The surface this antibody Fv covers is mostly helical, with charged and polar side chains set among aromatic and aliphatic ones. It belongs to a DUF7673 domain-containing protein from Gammaproteobacteria. All structures and outcomes here are computed predictions, and none comes from an experiment.

Target: MATVTMDSTTRQALERLIAVALRDTGQSRRCADFLLAWHNAGENGGLDLTTLWGMDEELASACGVVFLWIASHRAYPEDLGYGDDLQRIWALWRSGE

Starting design: VH: QVQLQESGPGLVKPSETLSLTCTVSGFSDNLRSWHWVRQAPGKGLEWLGVIYLGGTTKYNTPFTSRLTISVDTSKNQFSLKLSSVTAADTAVYYCARMDIYSLGHWGQGTLVTVSS VL: EIVLTQSPDFQSVTPKEKVTITCRASQSILVLLHWYQQKPDQSPKLLIKHAKKLESGIPSRFSGSGSGTDFTLTINSLEAEDAATYYCQQMFNYPYTFGQGTKLEIK

Backbone model:
Amino acid sequence: MATVTMDSTTRQALERLIAVALRDTGQSRRCADFLLAWHNAGENGGLDLTTLWGMDEELASACGVVFLWIASHRAYPEDLGYGDDLQRIWALWRSGE
Amino acid sequence: QVQLQESGPGLVKPSETLSLTCTVSGFSDNLRSWHWVRQAPGKGLEWLGVIYLGGTTKYNTPFTSRLTISVDTSKNQFSLKLSSVTAADTAVYYCARMDIYSLGHWGQGTLVTVSS
Amino acid sequence: EIVLTQSPDFQSVTPKEKVTITCRASQSILVLLHWYQQKPDQSPKLLIKHAKKLESGIPSRFSGSGSGTDFTLTINSLEAEDAATYYCQQMFNYPYTFGQGTKLEIK
């Protein structure tokens, strides 16, 4: 089975979402909600699509770019090198719940 | 509800390759990552490695040259191959699924004995 | 590699007593420490995940505490069916590792 790769444009969008999710704002929680639903919706909660309405336009657009990539690639953040980042995002936004 | 079952030969000769399959049932759209863990008779648990859906693997250090983990999503199967086995590789082999950074679902285990 | 050291290795216990098992990590693993129960000839069973969270279907007499390097599994009124070997495990960094196990026996 071949290892999945991500193009640089989508990777930049993903890294922007990760960077924001690692902060402590309402925008950060919304970015985390997107990433953690991708990571494990059953345990982390699914994504309410109207969450995008509360995001800055740049961040909502980044979600759209990453969403389209997910639709055509069966992979998780760990496959892309972001496992440690997602673990930290989970610790910030889900471990106390 | 996800269920896991290991299968494969229970007896393997020294120097040969141990080959096991874990079959996943109880349909799930979110196949996360699959782990292999073993336990030598009377001993503790030893993590062998993981495969993620996108094909990325991580192996425990002693096994990096001998272990191959693969996934066939069309068959809902994960496989383990351990080459060049010795008596030290005699163990019960478990497959397990990671949920959120923990192993919440385990197969029943299959004993593999390495003997001439 | 992160080493997990459990204490004690063995304990003979009386029903209804409180039992405490400890697990110490060689470096901080935050809350990514899990406890498993294994009865003879059975698969390990997840009891406690993320240091403190009781897995669904596990009796409330089991509890977990700790973060960082020092973790504790507590059984607050031992029952005969709790005789088993208990393992801690970290999933903070590769390779994932287990403690050496703590065997509980009923007096």

Binder residues carry H: for the heavy chain or L: for the light chain, and target residues have no prefix. Numbering runs sequentially along each chain. Each variant is built on and compared with the working design, the best so far.

Problem. H:Ile100, in CDR-H3, rests against Asn40, Glu43 and Trp90. What does leucine in place of H:Ile100 do?

Solution. Predicted affinity is higher, and the mutation joins the working design. Leucine packs only against Glu43, so the contacts do not explain the gain.

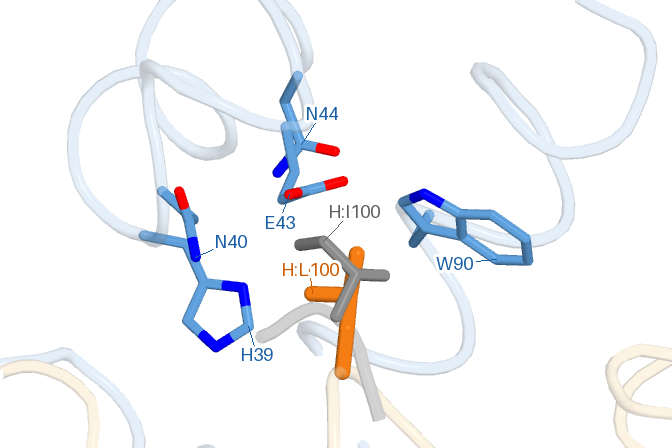
Leucine (orange) in place of H:Ile100 (gray), with target residues including Asn40, Glu43 and Trp90 in blue. In every panel, a dashed line is a polar contact in that particular model; the text goes by what most predictions agree on, which may be fewer bonds.

Problem. L:Tyr94, in CDR-L3, lies against Asp84 and hydrogen-bonds to it through its own backbone. What follows from threonine in place of L:Tyr94?

Solution. The variant is predicted to bind much more tightly and is kept. Threonine retains the backbone bond and adds one from its side chain, probably because its hydroxyl sits close enough to the main chain to reach the same carboxylate. Among other shifts, H:Lys58 gains a salt bridge to Asp84.

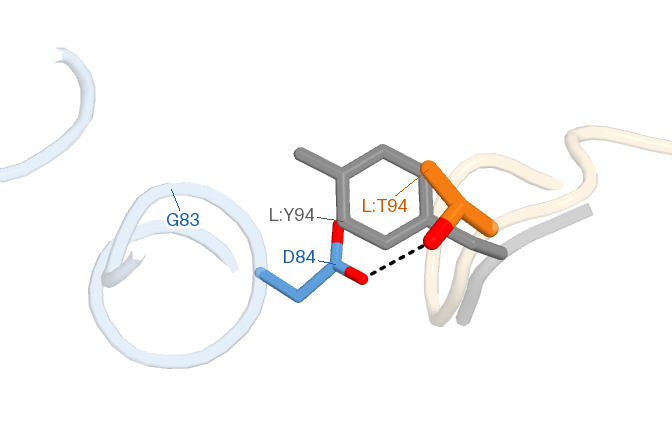
Threonine in place of L:Tyr94, beside Gly83 and Asp84.

Problem. H:Tyr52, in CDR-H2, packs against Glu78 and Asp79. How does glycine in place of H:Tyr52 fare?

Solution. Predicted affinity is far lower, so tyrosine stays. Glycine only grazes Asp79, and H:Arg32 loses its salt bridge to Glu78 and a hydrogen bond to His39. The ring may both cover this patch and steady the arginine.

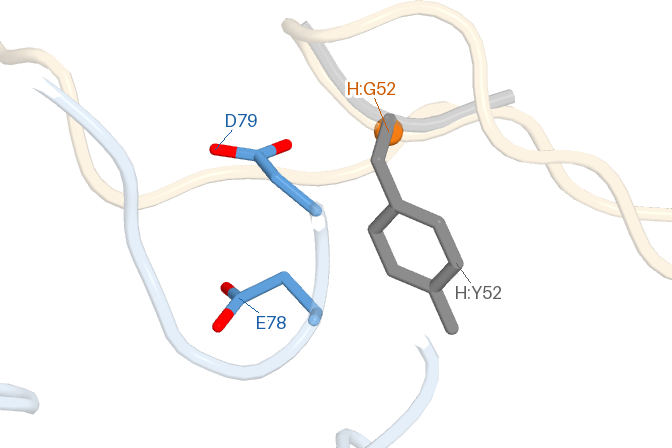
Glycine in place of H:Tyr52, beside Glu78 and Asp79.

Problem. H:Arg32, in CDR-H1, hydrogen-bonds to the backbone and side chain of His39, packs against His39 and Tyr76, and pairs with the charge of Glu78. What about tyrosine in place of H:Arg32?

Solution. This variant is predicted to bind far more weakly and is dropped. It cannot be placed reliably on the target, leaving no new contacts to interpret.

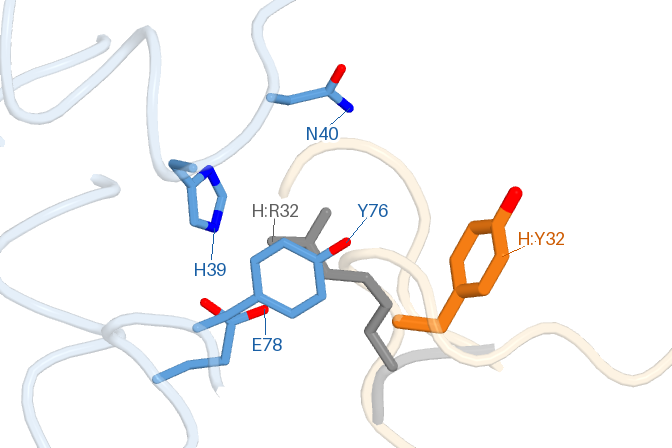
Tyrosine in place of H:Arg32, overlaid on the working design's pose near His39, Tyr76 and Glu78.

Problem. Lysine in place of H:Arg32 keeps a positive charge where arginine meets His39, Tyr76 and Glu78. What happens?

Solution. Predicted affinity is much lower, and arginine remains. Lysine makes no lasting target contact. Charge alone seems insufficient, perhaps because arginine's flat guanidinium group can pack and donate hydrogen bonds at once.

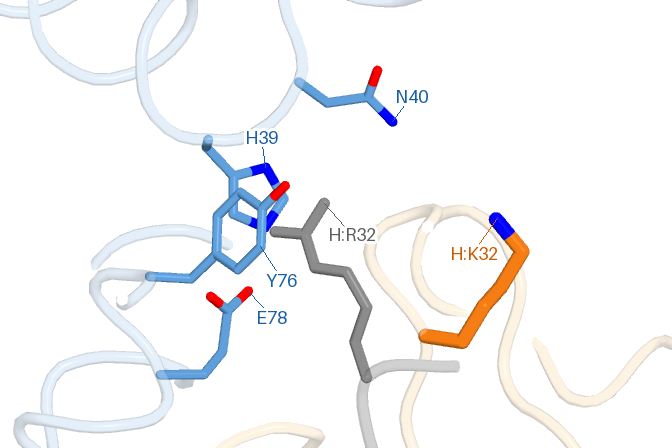
Lysine in place of H:Arg32, near His39, Tyr76 and Glu78.

Problem. H:Tyr101, in CDR-H3, hydrogen-bonds to His39 and Asn44 and sits against His39, Gln87 and Trp90. What comes of isoleucine in place of H:Tyr101?

Solution. The variant is predicted to bind more weakly and is set aside. Of those contacts only Trp90 remains, probably because isoleucine has neither the ring's reach nor its hydroxyl.

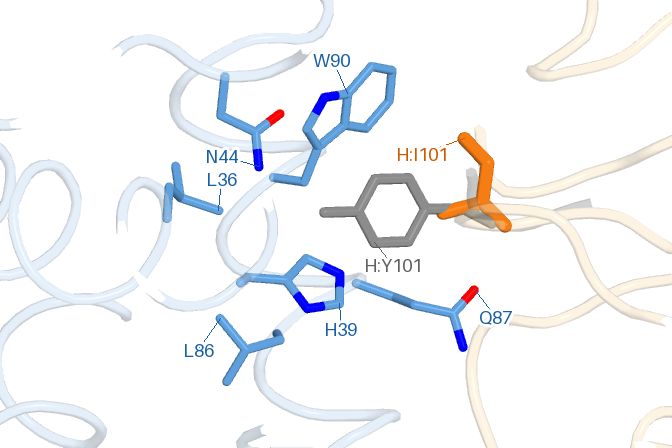
Isoleucine in place of H:Tyr101, among His39, Asn44, Gln87 and Trp90.

Problem. H:Ser33, in CDR-H1, has no stable target contact, while H:Leu100 touches Glu43. What if we put glycine in place of H:Ser33 and isoleucine in place of H:Leu100?

Solution. Predicted affinity is far lower, and neither mutation is kept. No dependable bound structure emerges. Glycine might loosen the loop next to H:Arg32, but it is not tested alone.

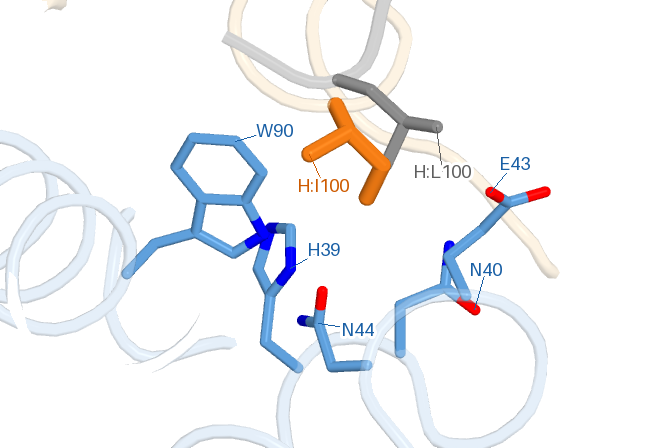
Isoleucine in place of H:Leu100, near Asn40, Glu43 and Trp90.

Problem. H:Thr56, in CDR-H2, hydrogen-bonds to the backbone of Asp79, and L:Asn93, in CDR-L3, to Arg88. How do leucine in place of H:Thr56 and serine in place of L:Asn93 fare together?

Solution. Predicted affinity is higher, and both are carried forward. Those hydrogen bonds disappear: leucine brushes Glu78 through Gly81, and serine skims Asp84 and Arg88. L:Val31 gains packing against Ala91, but other contacts are lost, so the cause is unclear.

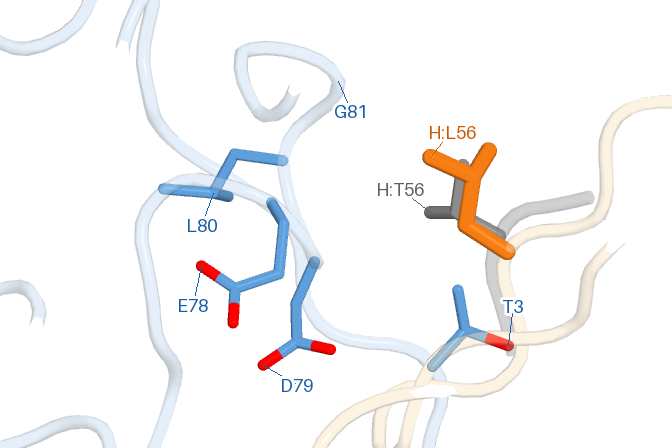
Leucine in place of H:Thr56, beside Glu78, Asp79, Leu80 and Gly81.

Problem. H:Arg32 engages His39, Tyr76 and Glu78, while H:Tyr101 meets His39, Asn44, Gln87 and Trp90. What results from serine in place of H:Arg32 with tryptophan in place of H:Tyr101?

Solution. The variant is predicted to bind much more weakly and is discarded. Serine finds no lasting partner. Tryptophan packs against His39, Leu86, Gln87 and Trp90 but lacks tyrosine's hydrogen bonds. Either loss could contribute.

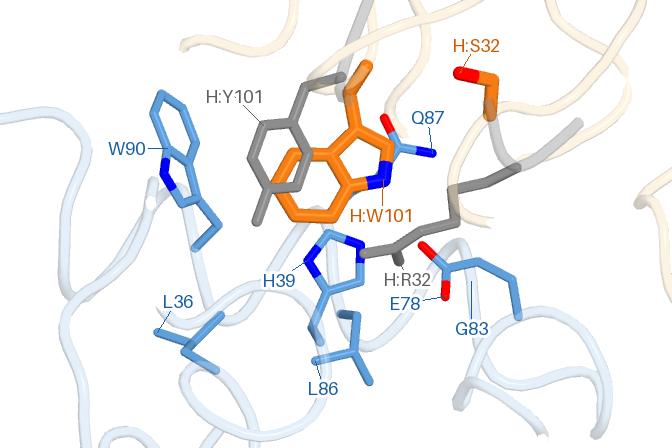
Tryptophan in place of H:Tyr101 and serine in place of H:Arg32, with His39, Glu78, Gln87 and Trp90.

Problem. L:Phe92, in CDR-L3, leans on Arg88 and hydrogen-bonds to it through its own backbone. What does tyrosine in place of L:Phe92 do?

Solution. Predicted affinity is about the same, and phenylalanine stays. Both contacts persist, and the added hydroxyl apparently contributes little.

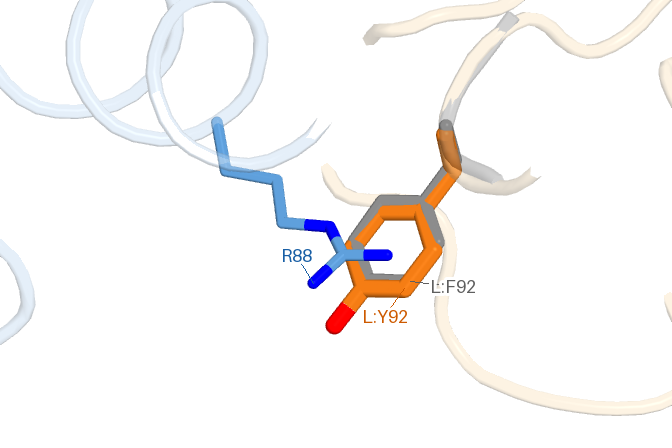
Tyrosine in place of L:Phe92, beside Arg88.

Problem. H:Asp29 and H:Trp34, in CDR-H1, make no consistent target contact, and L:Met91, in CDR-L3, just reaches Gln87. What happens with glutamate in place of H:Asp29, phenylalanine in place of H:Trp34 and serine in place of L:Met91?

Solution. The variant is predicted to bind more tightly and becomes the working design. Glutamate grazes Asn40 and Tyr76, serine grazes Gln87, and phenylalanine has no regular target partner. The backbone of H:Leu100 gains a hydrogen bond to Gln87, while H:Arg32 trades its Glu78 salt bridge for packing. The benefit may be indirect, and no single mutation can claim it.

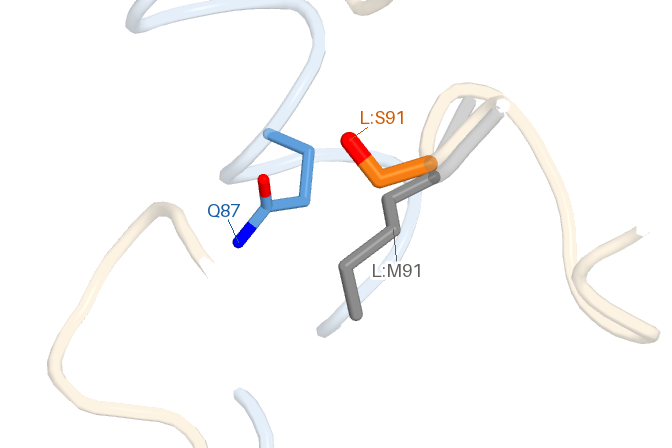
Serine in place of L:Met91, beside Gln87.

Problem. L:Thr94 now packs against Asp84 and hydrogen-bonds to it through backbone and side chain. What does tyrosine in place of L:Thr94 do in this setting?

Solution. Predicted affinity is lower, so threonine is retained. Tyrosine keeps the packing and backbone bond but loses the side-chain bond, supporting the idea that hydroxyl placement matters.

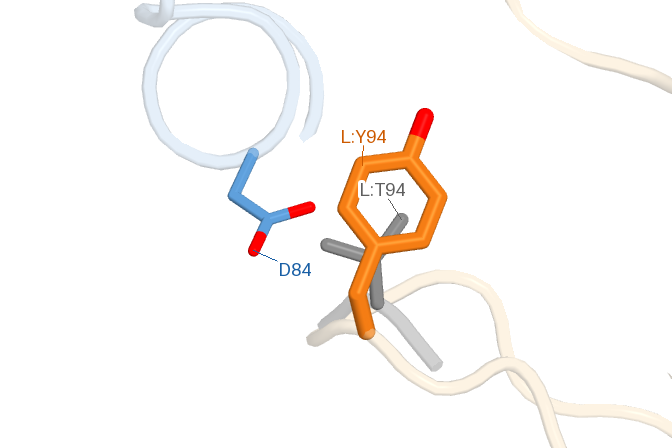
Tyrosine in place of L:Thr94, beside Asp84.

Problem. H:Arg32 touches His39, Tyr76 and Glu78; the backbone of H:Gly54, in CDR-H2, hydrogen-bonds to Asp79; and H:Tyr101 meets His39, Asn44 and Trp90. What about lysine in place of H:Arg32, serine in place of H:Gly54 and phenylalanine in place of H:Tyr101?

Solution. Predicted affinity is far lower, and none is adopted. Lysine reaches His39 and Tyr76 but misses Glu78, serine adds a hydrogen bond to Asp79, and phenylalanine packs without bonding to His39 or Asn44. New light-chain hydrogen bonds to Gln87 apparently cannot compensate. Lysine's earlier result makes it a likely contributor.

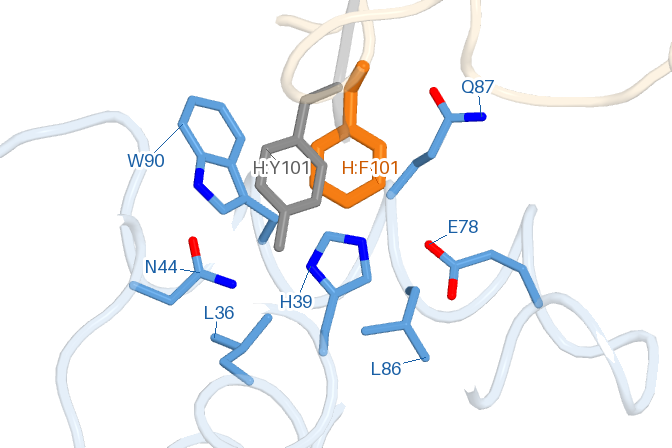
Phenylalanine in place of H:Tyr101, among His39, Asn44, Gln87 and Trp90.

Problem. L:Leu30, in CDR-L1, lies against Arg88, Ala91 and Leu92. How does tryptophan in place of L:Leu30 fare?

Solution. Predicted affinity hardly moves, and leucine stays. Tryptophan covers Arg88 and Leu92 but not Ala91, so extra bulk seems to offer no advantage.

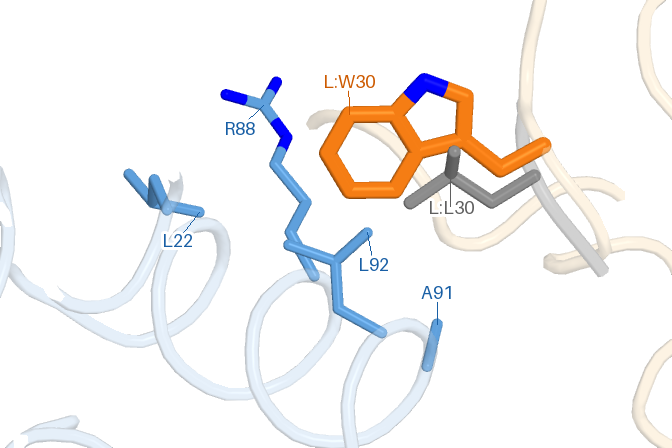
Tryptophan in place of L:Leu30, near Arg88, Ala91 and Leu92.

Problem. H:Arg32 contacts Tyr76 and Glu78, H:Tyr101 contacts Asn44 and Trp90, and both hydrogen-bond to His39. What follows from serine in place of H:Arg32 with histidine in place of H:Tyr101?

Solution. The variant is predicted to bind more weakly and is not kept. Serine has no firm contact, and histidine packs only against Trp90. Losing the hydrogen bonds around His39 is a plausible cause.

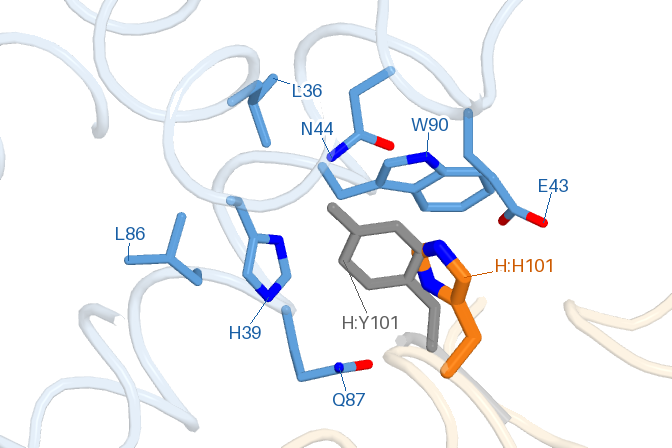
Histidine in place of H:Tyr101, near His39, Asn44 and Trp90.

Problem. H:Lys58, in CDR-H2, skims Gly81 and Asp84; L:His50, in CDR-L2, rests on Trp90; and L:Ser91 brushes Gln87. What comes of methionine in place of H:Lys58, tryptophan in place of L:His50 and tyrosine in place of L:Ser91?

Solution. Predicted affinity is much lower, and the working design stands. Methionine grazes Gly81, tryptophan packs against Trp90, and tyrosine's backbone bonds to Gln87. Despite gains elsewhere, H:Leu53 and H:Leu100 lose their backbone bonds to Asp79 and Gln87. Crowding or the lost charge near Asp84 might be responsible, but the contacts do not settle it.

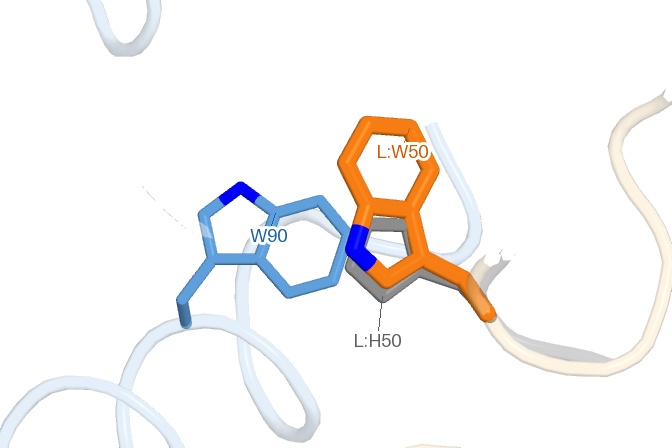
Tryptophan in place of L:His50, beside Trp90.

Problem. H:Gly54 bonds through its backbone to Asp79, and L:Val31, in CDR-L1, lightly touches Ala91 and Ser95. What happens with threonine in place of both H:Gly54 and L:Val31?

Solution. Predicted affinity is essentially unchanged, and neither is kept. H:Thr54 exchanges the backbone bond for packing against Val4 and Asp79, while L:Thr31 hydrogen-bonds to Ser95. Gains and losses may cancel.

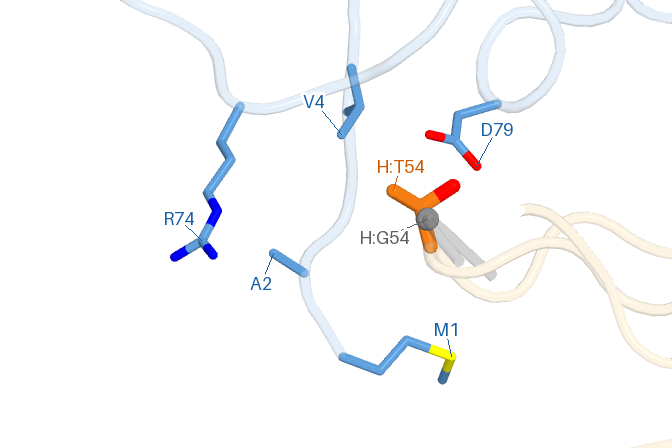
Threonine in place of H:Gly54, near Val4 and Asp79.

The best design overall carries H:Glu29, H:Phe34, H:Leu56, H:Leu100, L:Ser91, L:Ser93 and L:Thr94. It is predicted to bind far more tightly than the starting design, and its interface is modelled with confidence.

Final design: VH: QVQLQESGPGLVKPSETLSLTCTVSGFSENLRSFHWVRQAPGKGLEWLGVIYLGGLTKYNTPFTSRLTISVDTSKNQFSLKLSSVTAADTAVYYCARMDLYSLGHWGQGTLVTVSS VL: EIVLTQSPDFQSVTPKEKVTITCRASQSILVLLHWYQQKPDQSPKLLIKHAKKLESGIPSRFSGSGSGTDFTLTINSLEAEDAATYYCQQSFSTPYTFGQGTKLEIK

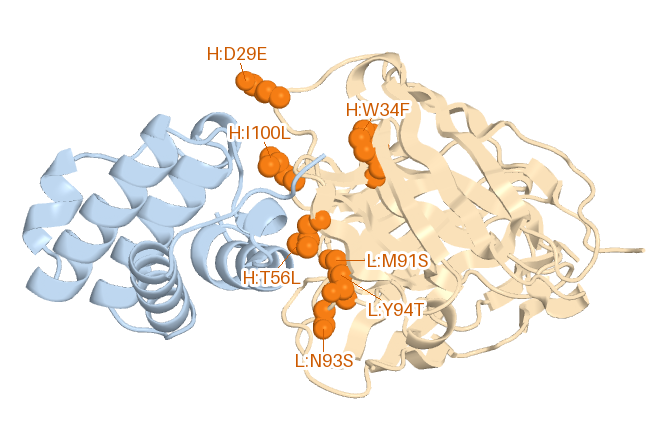
The final complex, with the target pale blue, the binder pale orange and side chains that differ from the start as orange spheres.

What, then, does this target want from a binder? In the heavy chain, the predictions favor arginine at H:32, spanning His39, Tyr76 and Glu78, although its salt bridge is not always present. They favor tyrosine at H:52 against Glu78, leucine over isoleucine at H:100, and tyrosine at H:101, which packs against Trp90 while hydrogen-bonding to His39 and Asn44.

In the light chain, they favor threonine at L:94, whose short hydroxyl-bearing side chain bonds to Asp84. Around Arg88 there is latitude, with leucine or tryptophan at L:30 and phenylalanine or tyrosine at L:92 faring alike.

The predictions argue against replacing H:Arg32, even with lysine, against stripping the ring from H:52 or H:101, and against combining bulky rings at L:50 and L:91 with the loss of H:Lys58. Added hydrogen bonds alone are a poor guide, since predicted affinity can fall even as they appear.